# Mutating a nanobody against a phosphopantetheine-binding protein

The target is a phosphopantetheine-binding protein from Pseudomonadota.

Target sequence: MNETVLLRCIGKTAPYISSFSLDDRFVDLDFDSLRFIQLIVQLEHALGVEFDDEKLNPTSFERIGDLLAYLETLTPSAASAPEKNSLGQDQ

Starting nanobody, numbered sequentially rather than by an antibody scheme: QVQLVESGGGLVQSGDSLRLSCTASGRSGSMEDTGWYRQAPGKRRELVADILSNGIKIYADSVKGRFTISRDNTKDTVYLQMNSLKPEDTAVYYCNAEMEGEEDDYWGKGTQVTVSS

The two are predicted to dock like this:
Amino acid sequence: MNETVLLRCIGKTAPYISSFSLDDRFVDLDFDSLRFIQLIVQLEHALGVEFDDEKLNPTSFERIGDLLAYLETLTPSAASAPEKNSLGQDQ
Amino acid sequence: QVQLVESGGGLVQSGDSLRLSCTASGRSGSMEDTGWYRQAPGKRRELVADILSNGIKIYADSVKGRFTISRDNTKDTVYLQMNSLKPEDTAVYYCNAEMEGEEDDYWGKGTQVTVSS
Repeated sequence: MNETVLLRCIGKTAPYISSFSLDDRFVDLDFDSLRFIQLIVQLEHALGVEFDDEKLNPTSFERIGDLLAYLETLTPSAASAPEKNSLGQDQ
Repeated sequence: QVQLVESGGGLVQSGDSLRLSCTASGRSGSMEDTGWYRQAPGKRRELVADILSNGIKIYADSVKGRFTISRDNTKDTVYLQMNSLKPEDTAVYYCNAEMEGEEDDYWGKGTQVTVSS
């Protein structure tokens, strides 16, 4: 699920944050340009996608949830989560 | 193989508290990123809380301030303390964990939490 991947990548990229949620704004979490690029690289790797060049800036997304919505346009999680998806999969 | 086992669910009244536990078995002390998800009837499974291997905690907005996730690495156990429960918290709660050295995650079978008004 893109949400799980996103949130875990954020926590690993910004270890100074003790807790956060989708409604948090990147500016309130002190994401600078370098940290945001590091996040994008981790997401591109984890999800197998490439961001558009104009989206490589923290000002492109106000809240964490806005970034999630963009990721859904790049790799719709519904296709990766049929009835038991990566979050509910049984082997 | 690794098995995730949830416990601590039950039927309670609005305002009550419950504590859920998720334990890994079958491998020694290697739960990394671990979290709780829930699914109410007719709804999609949603994140409740997640605790990363570096200790960062992530919460859904709907539970922030009421629920607390914590970890005991010596027991390979993750807890979810649920305070001030509401009927809308009624769901099956699932544990999800990434195990050390593995890219895929594991799911538990779930534990029912029912909050009556």

Every structure and outcome here is computed, and none comes from a laboratory measurement.

## 1. Thr34Val

What effect does Thr34Val have on binding strength?

Prediction: It is essentially unaffected. Threonine and valine are similar in size, and either one at this CDR1 position only grazes target Arg8. Binder Lys64 gains a hydrogen bond to target Ser21, with no evident benefit. The starting design remains the parent.

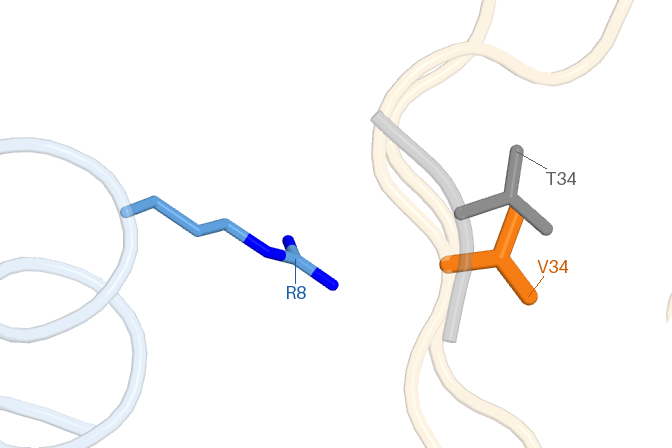
Thr34Val near target Arg8, with the old side chain gray, the new one orange and target residues blue. These views use one predicted model apiece and draw its polar contacts as dashes; the text follows the consensus of the predictions, so the two can differ.

## 2. Thr34Val/Ile56Val

Does binding get worse or better with Thr34Val/Ile56Val?

Prediction: Better, most likely. In CDR2, Val56 keeps isoleucine's packing against target Gly11, Pro15 and Phe20 but loses Ile17. Binder Glu98 also loses its salt bridge to target Arg8, so the contacts do not explain the gain. Thr34Val alone is neutral, which points to Val56 or to the combination. This mutant becomes the parent.

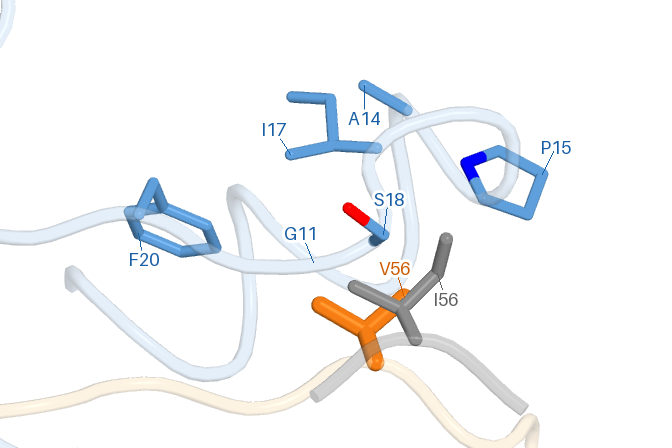
Ile56Val among target Gly11, Pro15, Ile17 and Phe20.

## 3. Val56Ile/Lys57Leu

Is Val56Ile/Lys57Leu harmful or helpful?

Prediction: Harmful, apparently. Ile56 touches the same target residues as valine, and Leu57 preserves CDR2's backbone hydrogen bonds to target Ser18 and Phe20. Binder Tyr59 stops packing on target Ser19, but the Glu98 salt bridge returns, and binder Arg45 and Trp107 reach target Met1. The contacts offer no clear cause, though the result fits a preference for valine at 56. The parent stays.

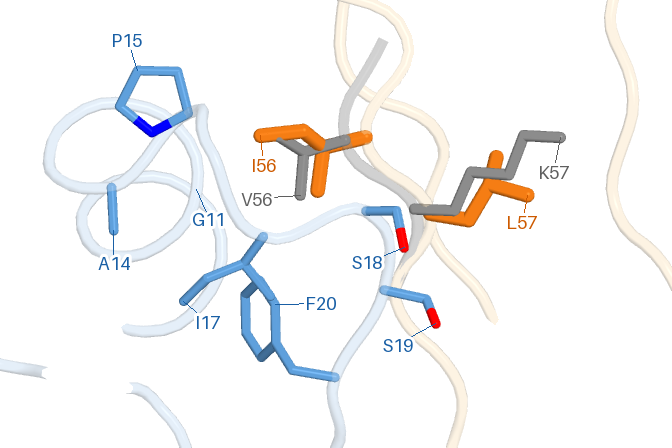
Val56Ile/Lys57Leu beside target Gly11, Pro15, Ser18 and Phe20.

## 4. Glu32Leu

Does the Glu32Leu mutant hold the target more tightly?

Prediction: Seemingly yes. Neither side chain at this CDR1 position makes lasting contact with the target. Elsewhere, binder Lys57 gains packing on target Ser19, while binder Asp33 loses packing on target Arg8. The benefit may be indirect, perhaps through loop shape or charge. Leu32 is carried into the new parent.

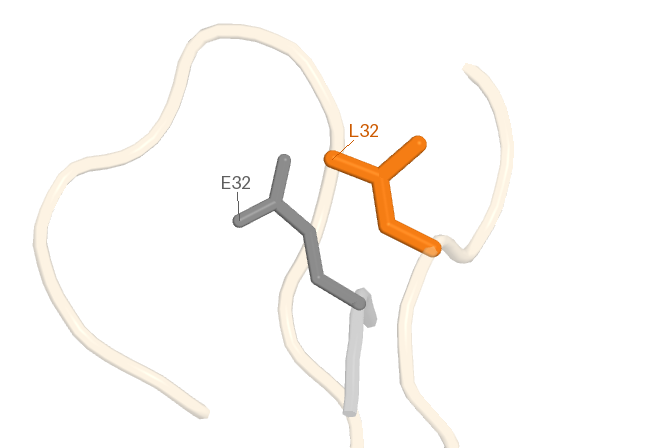
Glu32Leu, with no target residue close enough to draw.

## 5. Asp50Lys

With Asp50Lys, does the binder become less sticky toward the target?

Prediction: Yes, less sticky. Asp50 in CDR2 forms a salt bridge with target Arg8. Lysine removes that pairing, brings a positive charge near the arginine and only brushes target Thr4. Binder Asp33 also loses its salt bridge to target Lys12. This basic face of the target's helix appears to want acidic partners, and the parent keeps Asp50.

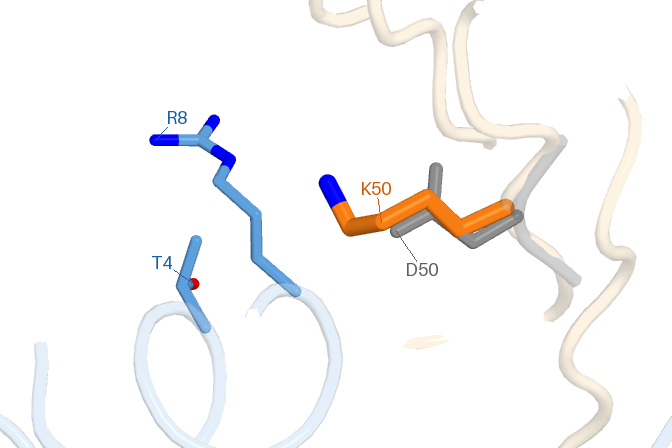
Asp50Lys near target Thr4 and Arg8.

## 6. Asp50Trp/Ile58Asp

Is binding better after Asp50Trp/Ile58Asp, or not?

Prediction: No, it is far worse, and no reliable bound arrangement emerges. Tryptophan replaces the acidic partner of target Arg8 with a bulky ring. Aspartate puts a charge where CDR2's Ile58 packs against hydrophobic target Leu7 and Phe20. Either mismatch could be responsible, and neither mutation is kept.

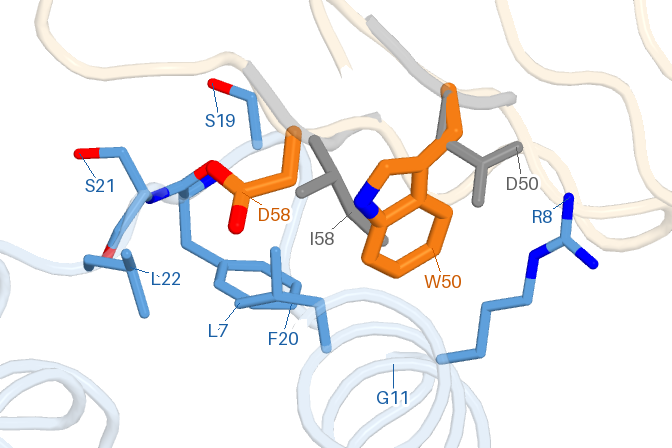
Asp50Trp/Ile58Asp laid onto the parent's pose, near target Leu7, Arg8 and Phe20.

## 7. Asn54Phe/Tyr59Pro

What does Asn54Phe/Tyr59Pro do to binding strength?

Prediction: It decreases sharply, leaving the binder's placement uncertain. In the parent's CDR2, Asn54 hydrogen-bonds to the backbone of target Gly11, which a phenylalanine side chain cannot do. Tyr59 packs on target Ser19 and pairs backbone to backbone with Phe20, and proline, lacking an amide hydrogen, could disrupt that pairing. The two effects cannot be separated. The parent stands.

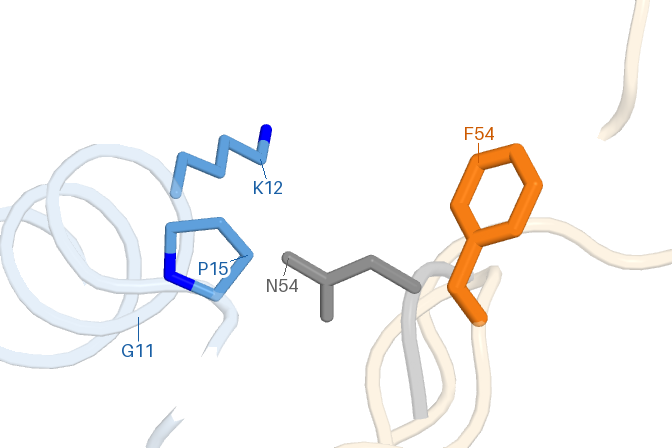
Asn54Phe laid onto the parent's pose, near target Gly11, Lys12 and Pro15.

## 8. Val34Arg

Does Val34Arg make binding worse or better?

Prediction: Most likely neither. Like valine in this parent, Arg34 has no persistent target contact, which may be why such a different side chain is tolerated. Target Arg8 gains a hydrogen bond from binder Asn96 and a salt bridge from binder Asp105, without a net benefit. Val34 stays.

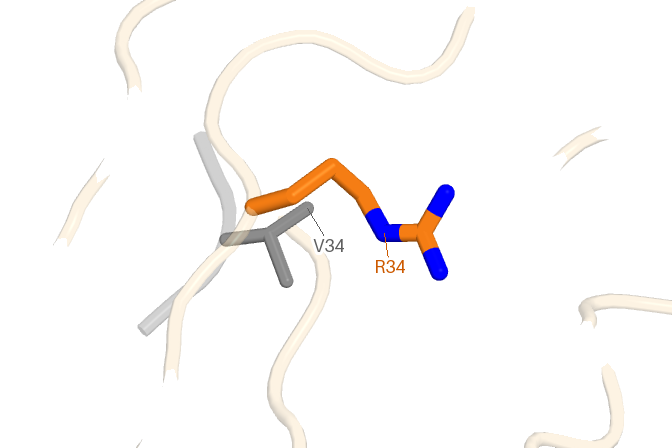
Val34Arg, with no target residue within drawing range.

## 9. Leu52Tyr

Is Leu52Tyr harmful or helpful?

Prediction: Very harmful, apparently, and the modelled complex is no longer trustworthy. Leu52 in CDR2 rests against target Arg8 and Gly11. Glycine has no side chain, so the binder can approach the helix closely here, and a longer, rigid tyrosine may fit that space less well. The parent is unchanged.

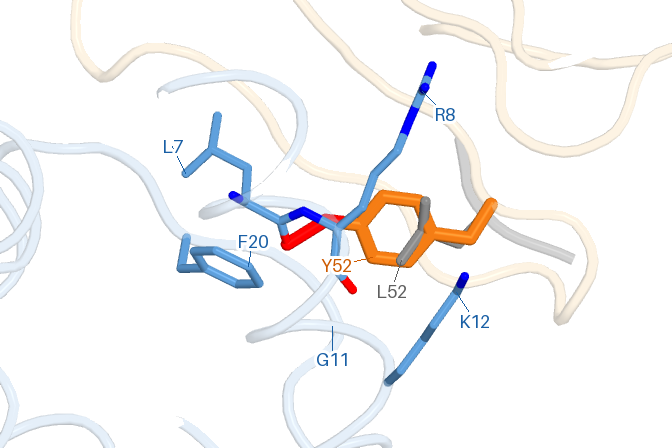
Leu52Tyr beside target Leu7, Arg8, Gly11 and Lys12.

## 10. Ile58Phe

Does the Ile58Phe mutant hold on to the target more tightly?

Prediction: Seemingly yes, and by a wide margin. Isoleucine packs on target Leu7 and Phe20, and phenylalanine keeps both while reaching Ser21 and Leu22. Binder Leu47, in the framework, now packs on target Glu3 and Leu7, and Asp33 again packs on target Arg8.

The ring seems to fill this largely hydrophobic patch more completely, outweighing the loss of hydrogen bonds from binder Asp61 and Lys64 to target Ser21. This mutant becomes the parent.

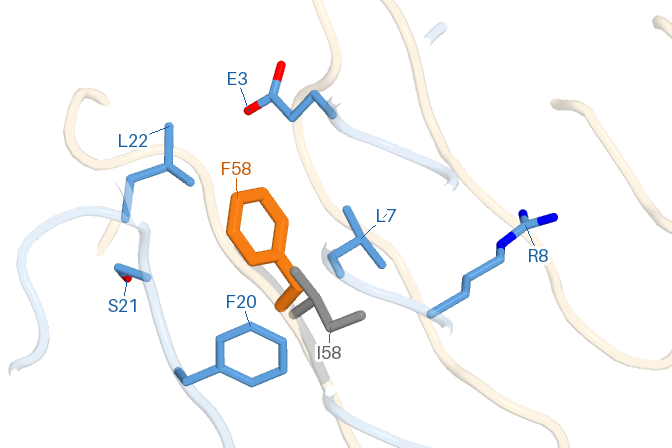
Ile58Phe among target Leu7, Phe20, Ser21 and Leu22.

## 11. Asp33Tyr

Does Asp33Tyr make the binder less sticky?

Prediction: Yes, much less sticky, with no dependable binding mode. Asp33 in CDR1 packs on target Arg8 and forms a salt bridge with Lys12. Tyrosine removes the negative charge and adds bulk beside these two basic residues, which plausibly explains the loss. The parent keeps Asp33.

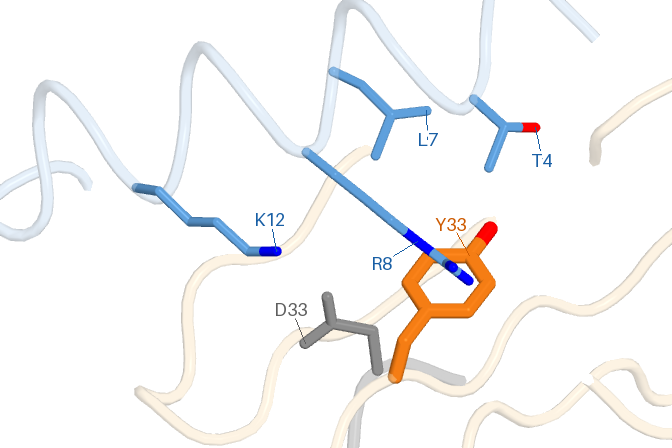
Asp33Tyr laid onto the parent's pose, near target Arg8 and Lys12.

## 12. Lys57Leu/Phe58Trp

Is binding better after Lys57Leu/Phe58Trp?

Prediction: No, it is much worse. Leu57 retains all of lysine's target contacts. Trp58 still touches target Leu7, Phe20 and Ser21, but trades Leu22 for Glu3. Binder Val56 loses target Ile17, and Tyr59 loses its packing on Ser19 and its backbone hydrogen bond to Ser21, although Asp61 regains a bond to that serine. The larger ring may unseat CDR2, but this mutant alone cannot assign the blame. Neither mutation is kept.

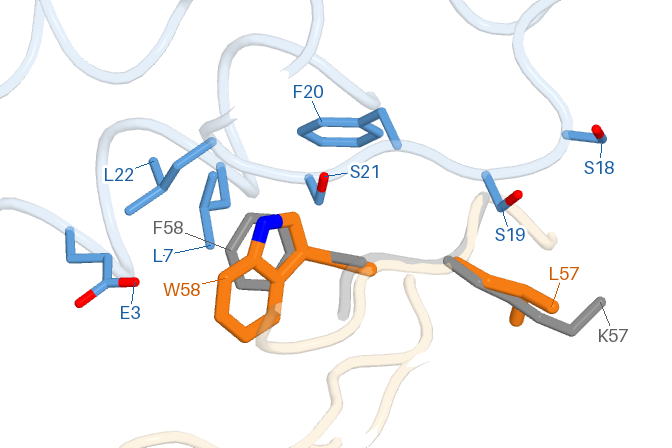
Lys57Leu/Phe58Trp near target Glu3, Leu7 and Ser18 through Leu22.

## 13. Leu52Tyr

How does Leu52Tyr affect binding strength in the parent carrying Phe58?

Prediction: It decreases, though less severely than in mutant 9. Leucine packs on target Arg8, Gly11 and Lys12, whereas tyrosine gives up Lys12 and reaches Leu7 and Phe20. Binder Asp33 stops packing on target Arg8 and shifts its salt bridge from Lys12 to Arg8. Framework Tyr37 loses its hydrogen bond to target Thr4. The ring seems to be accommodated at its neighbors' expense, so Leu52 stays.

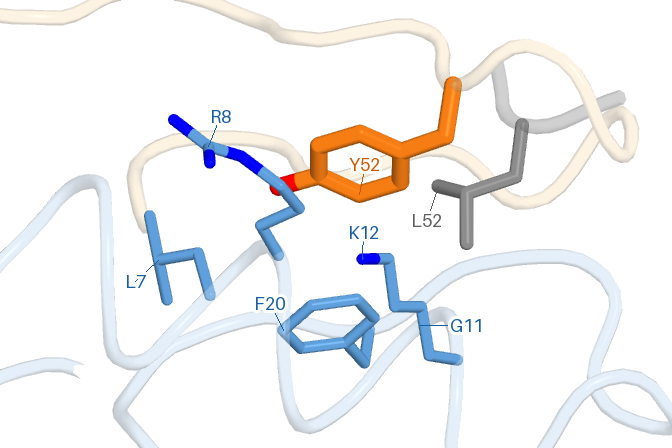
Leu52Tyr among target Leu7, Arg8, Gly11, Lys12 and Phe20.

## 14. Leu52Gln/Val56Tyr

Does binding get worse or better with Leu52Gln/Val56Tyr?

Prediction: Far worse, most likely, and the binder finds no convincing position. In the parent, Leu52 and Val56 both cover target Gly11, with valine also touching Pro15, Ile17 and Phe20. Glutamine brings polarity to this close-packed area and tyrosine brings bulk. Either could spoil the fit, and the parent stands.

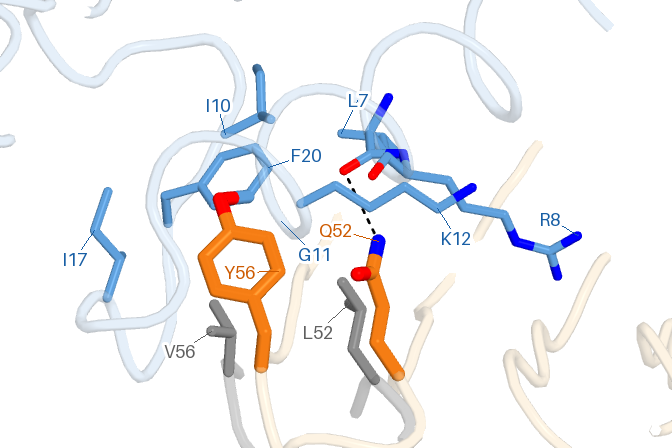
Leu52Gln/Val56Tyr near target Arg8, Gly11, Lys12, Ile17 and Phe20.

## 15. Phe58Val

Is Phe58Val harmful or helpful?

Prediction: Strongly harmful, apparently. Valine still touches target Leu7 and Phe20 but no longer reaches Ser21 or Leu22. Binder Leu47 loses target Glu3 and Leu7, and Asp50 loses Leu7. New contacts from binder Asp50 to target Arg8 and from Asp61 to Ser21 do not compensate. This roughly reverses mutant 10, suggesting that a hydrophobic side chain here must also be large enough. Phe58 stays.

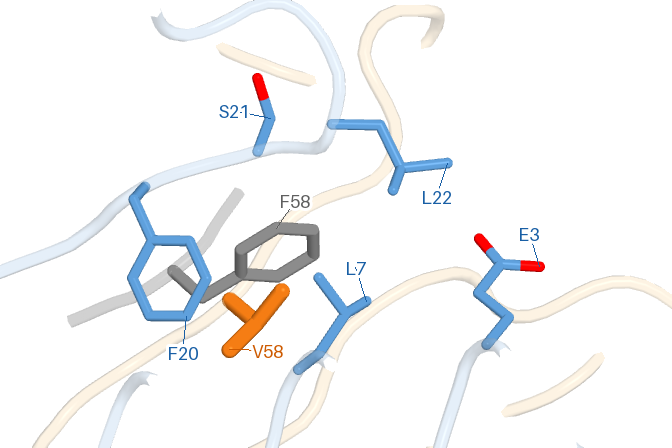
Phe58Val beside target Leu7, Phe20, Ser21 and Leu22.

## 16. Asp33Val/Phe58Tyr

Does the Asp33Val/Phe58Tyr mutant hold the target more tightly?

Prediction: Seemingly not; its grip loosens greatly, and no credible complex is modelled. Val33 cannot form aspartate's salt bridge with target Lys12, while Tyr58 adds a hydroxyl to the ring that packs on target Leu7, Phe20 and Leu22. Mutant 11 suggests that losing Asp33 could be enough, so tyrosine at 58 remains unjudged on its own. The parent is retained.

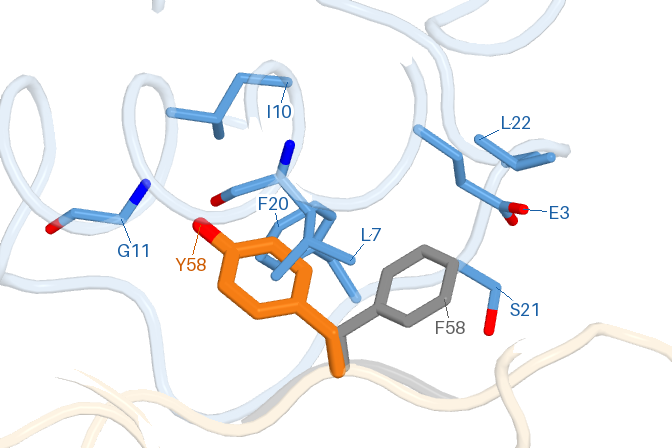
Phe58Tyr laid onto the parent's pose, near target Leu7, Phe20, Ser21 and Leu22.

## 17. Lys57Leu

With Lys57Leu, does the binder become less sticky?

Prediction: No, it is about equally sticky. Leucine keeps the packing on target Ser19 and the hydrogen bonds to Ser18 and Phe20, which use the backbone rather than the side chain. Binder Lys64 loses a salt bridge to target Asp23 at little apparent cost.

This points to Trp58 as the main problem in mutant 12 and, less directly because the parent differs, to Ile56 in mutant 3. Lys57 stays.

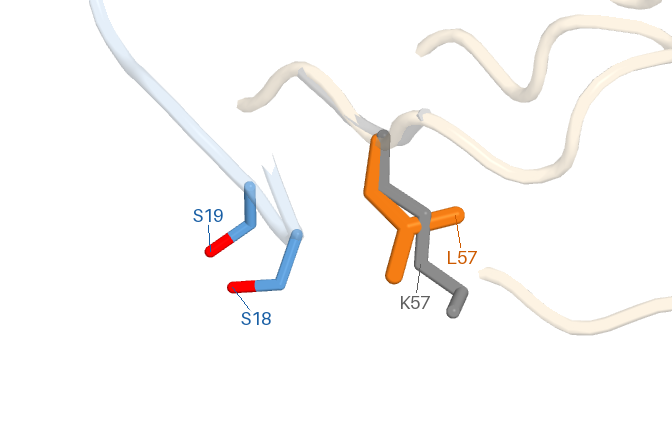
Lys57Leu beside target Ser18 and Ser19.

## 18. Asp50Glu

Is binding better after Asp50Glu, or not?

Prediction: No, it is far worse. Glutamate preserves the salt bridge with target Arg8 but loses aspartate's packing on Leu7. Binder Leu47 also leaves target Glu3 and Leu7, and Asp33 stops packing on Arg8. One extra methylene may be enough to disturb the surrounding fit, so length seems to matter here as well as charge. The parent keeps Asp50.

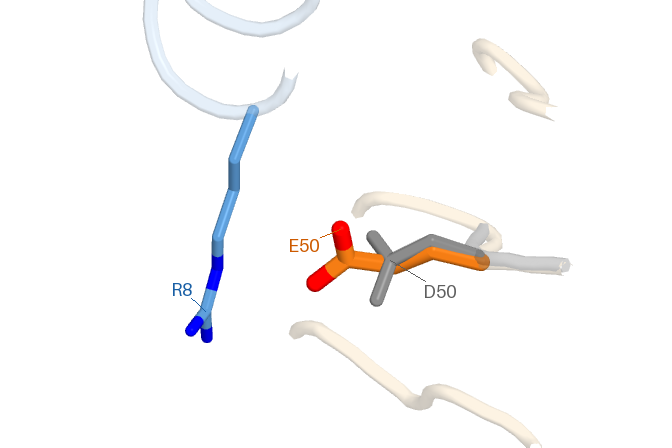
Asp50Glu near target Arg8, with the parent laid onto the mutant's pose.

## 19. Glu98Ile

What effect does Glu98Ile have on binding strength?

Prediction: It is largely unaffected. Glu98 in CDR3 forms a salt bridge with target Arg8, which isoleucine only skims. That bridge looks dispensable, perhaps because binder Asp50 already pairs with the arginine. The parent is unchanged.

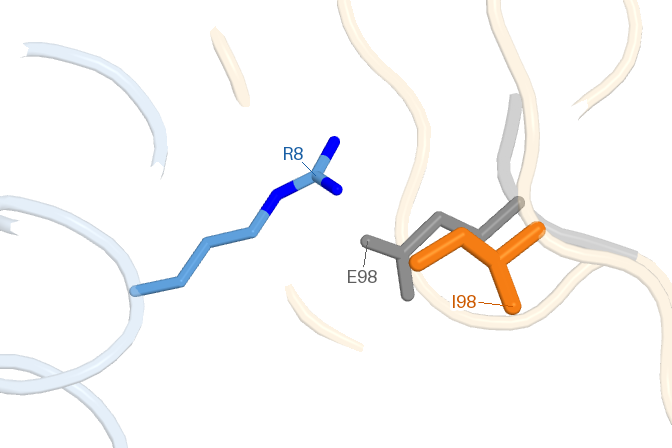
Glu98Ile near target Arg8.

## What this target wants from a binder

The best design is mutant 10, which carries Glu32Leu/Thr34Val/Ile56Val/Ile58Phe. Its interface is modelled with confidence, and it is predicted to bind far better than the starting nanobody.

Final sequence: QVQLVESGGGLVQSGDSLRLSCTASGRSGSMLDVGWYRQAPGKRRELVADILSNGVKFYADSVKGRFTISRDNTKDTVYLQMNSLKPEDTAVYYCNAEMEGEEDDYWGKGTQVTVSS

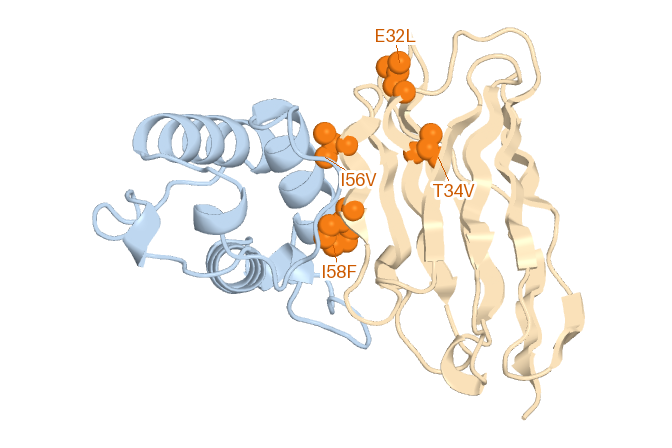
The whole final complex, with the target pale blue, the binder pale orange and the side chains that differ from the start as orange spheres.

The predictions favor an interface carried mainly by CDR2. Phenylalanine at binder position 58 gives the largest gain, covering target Leu7, Phe20, Ser21 and Leu22 with framework Leu47 packing alongside. Isoleucine and valine appear too small there, and tryptophan probably too large. Over target Gly11, modest aliphatic side chains fare best: leucine at binder position 52 and valine at 56.

The target's basic residues call for short acidic partners, with binder Asp50 facing Arg8 and Asp33 facing Lys12. Binder residues 57 and 59 pair through their backbones with the target loop at Ser18 and Phe20, and Asn54 bonds to the backbone of target Gly11. These bonds seem worth preserving, although 54 and 59 are only mutated together. Positions 34, 57 and 98 tolerate the substitutions tried, and Leu32 is favored for reasons the contacts do not reveal.

The predictions argue against lengthening Asp50 or reversing its charge, replacing Asp33 with an uncharged residue, and crowding position 52 with an aromatic ring. Charge at 58 and proline at 59 are also suspect, though each appears only in a double mutant.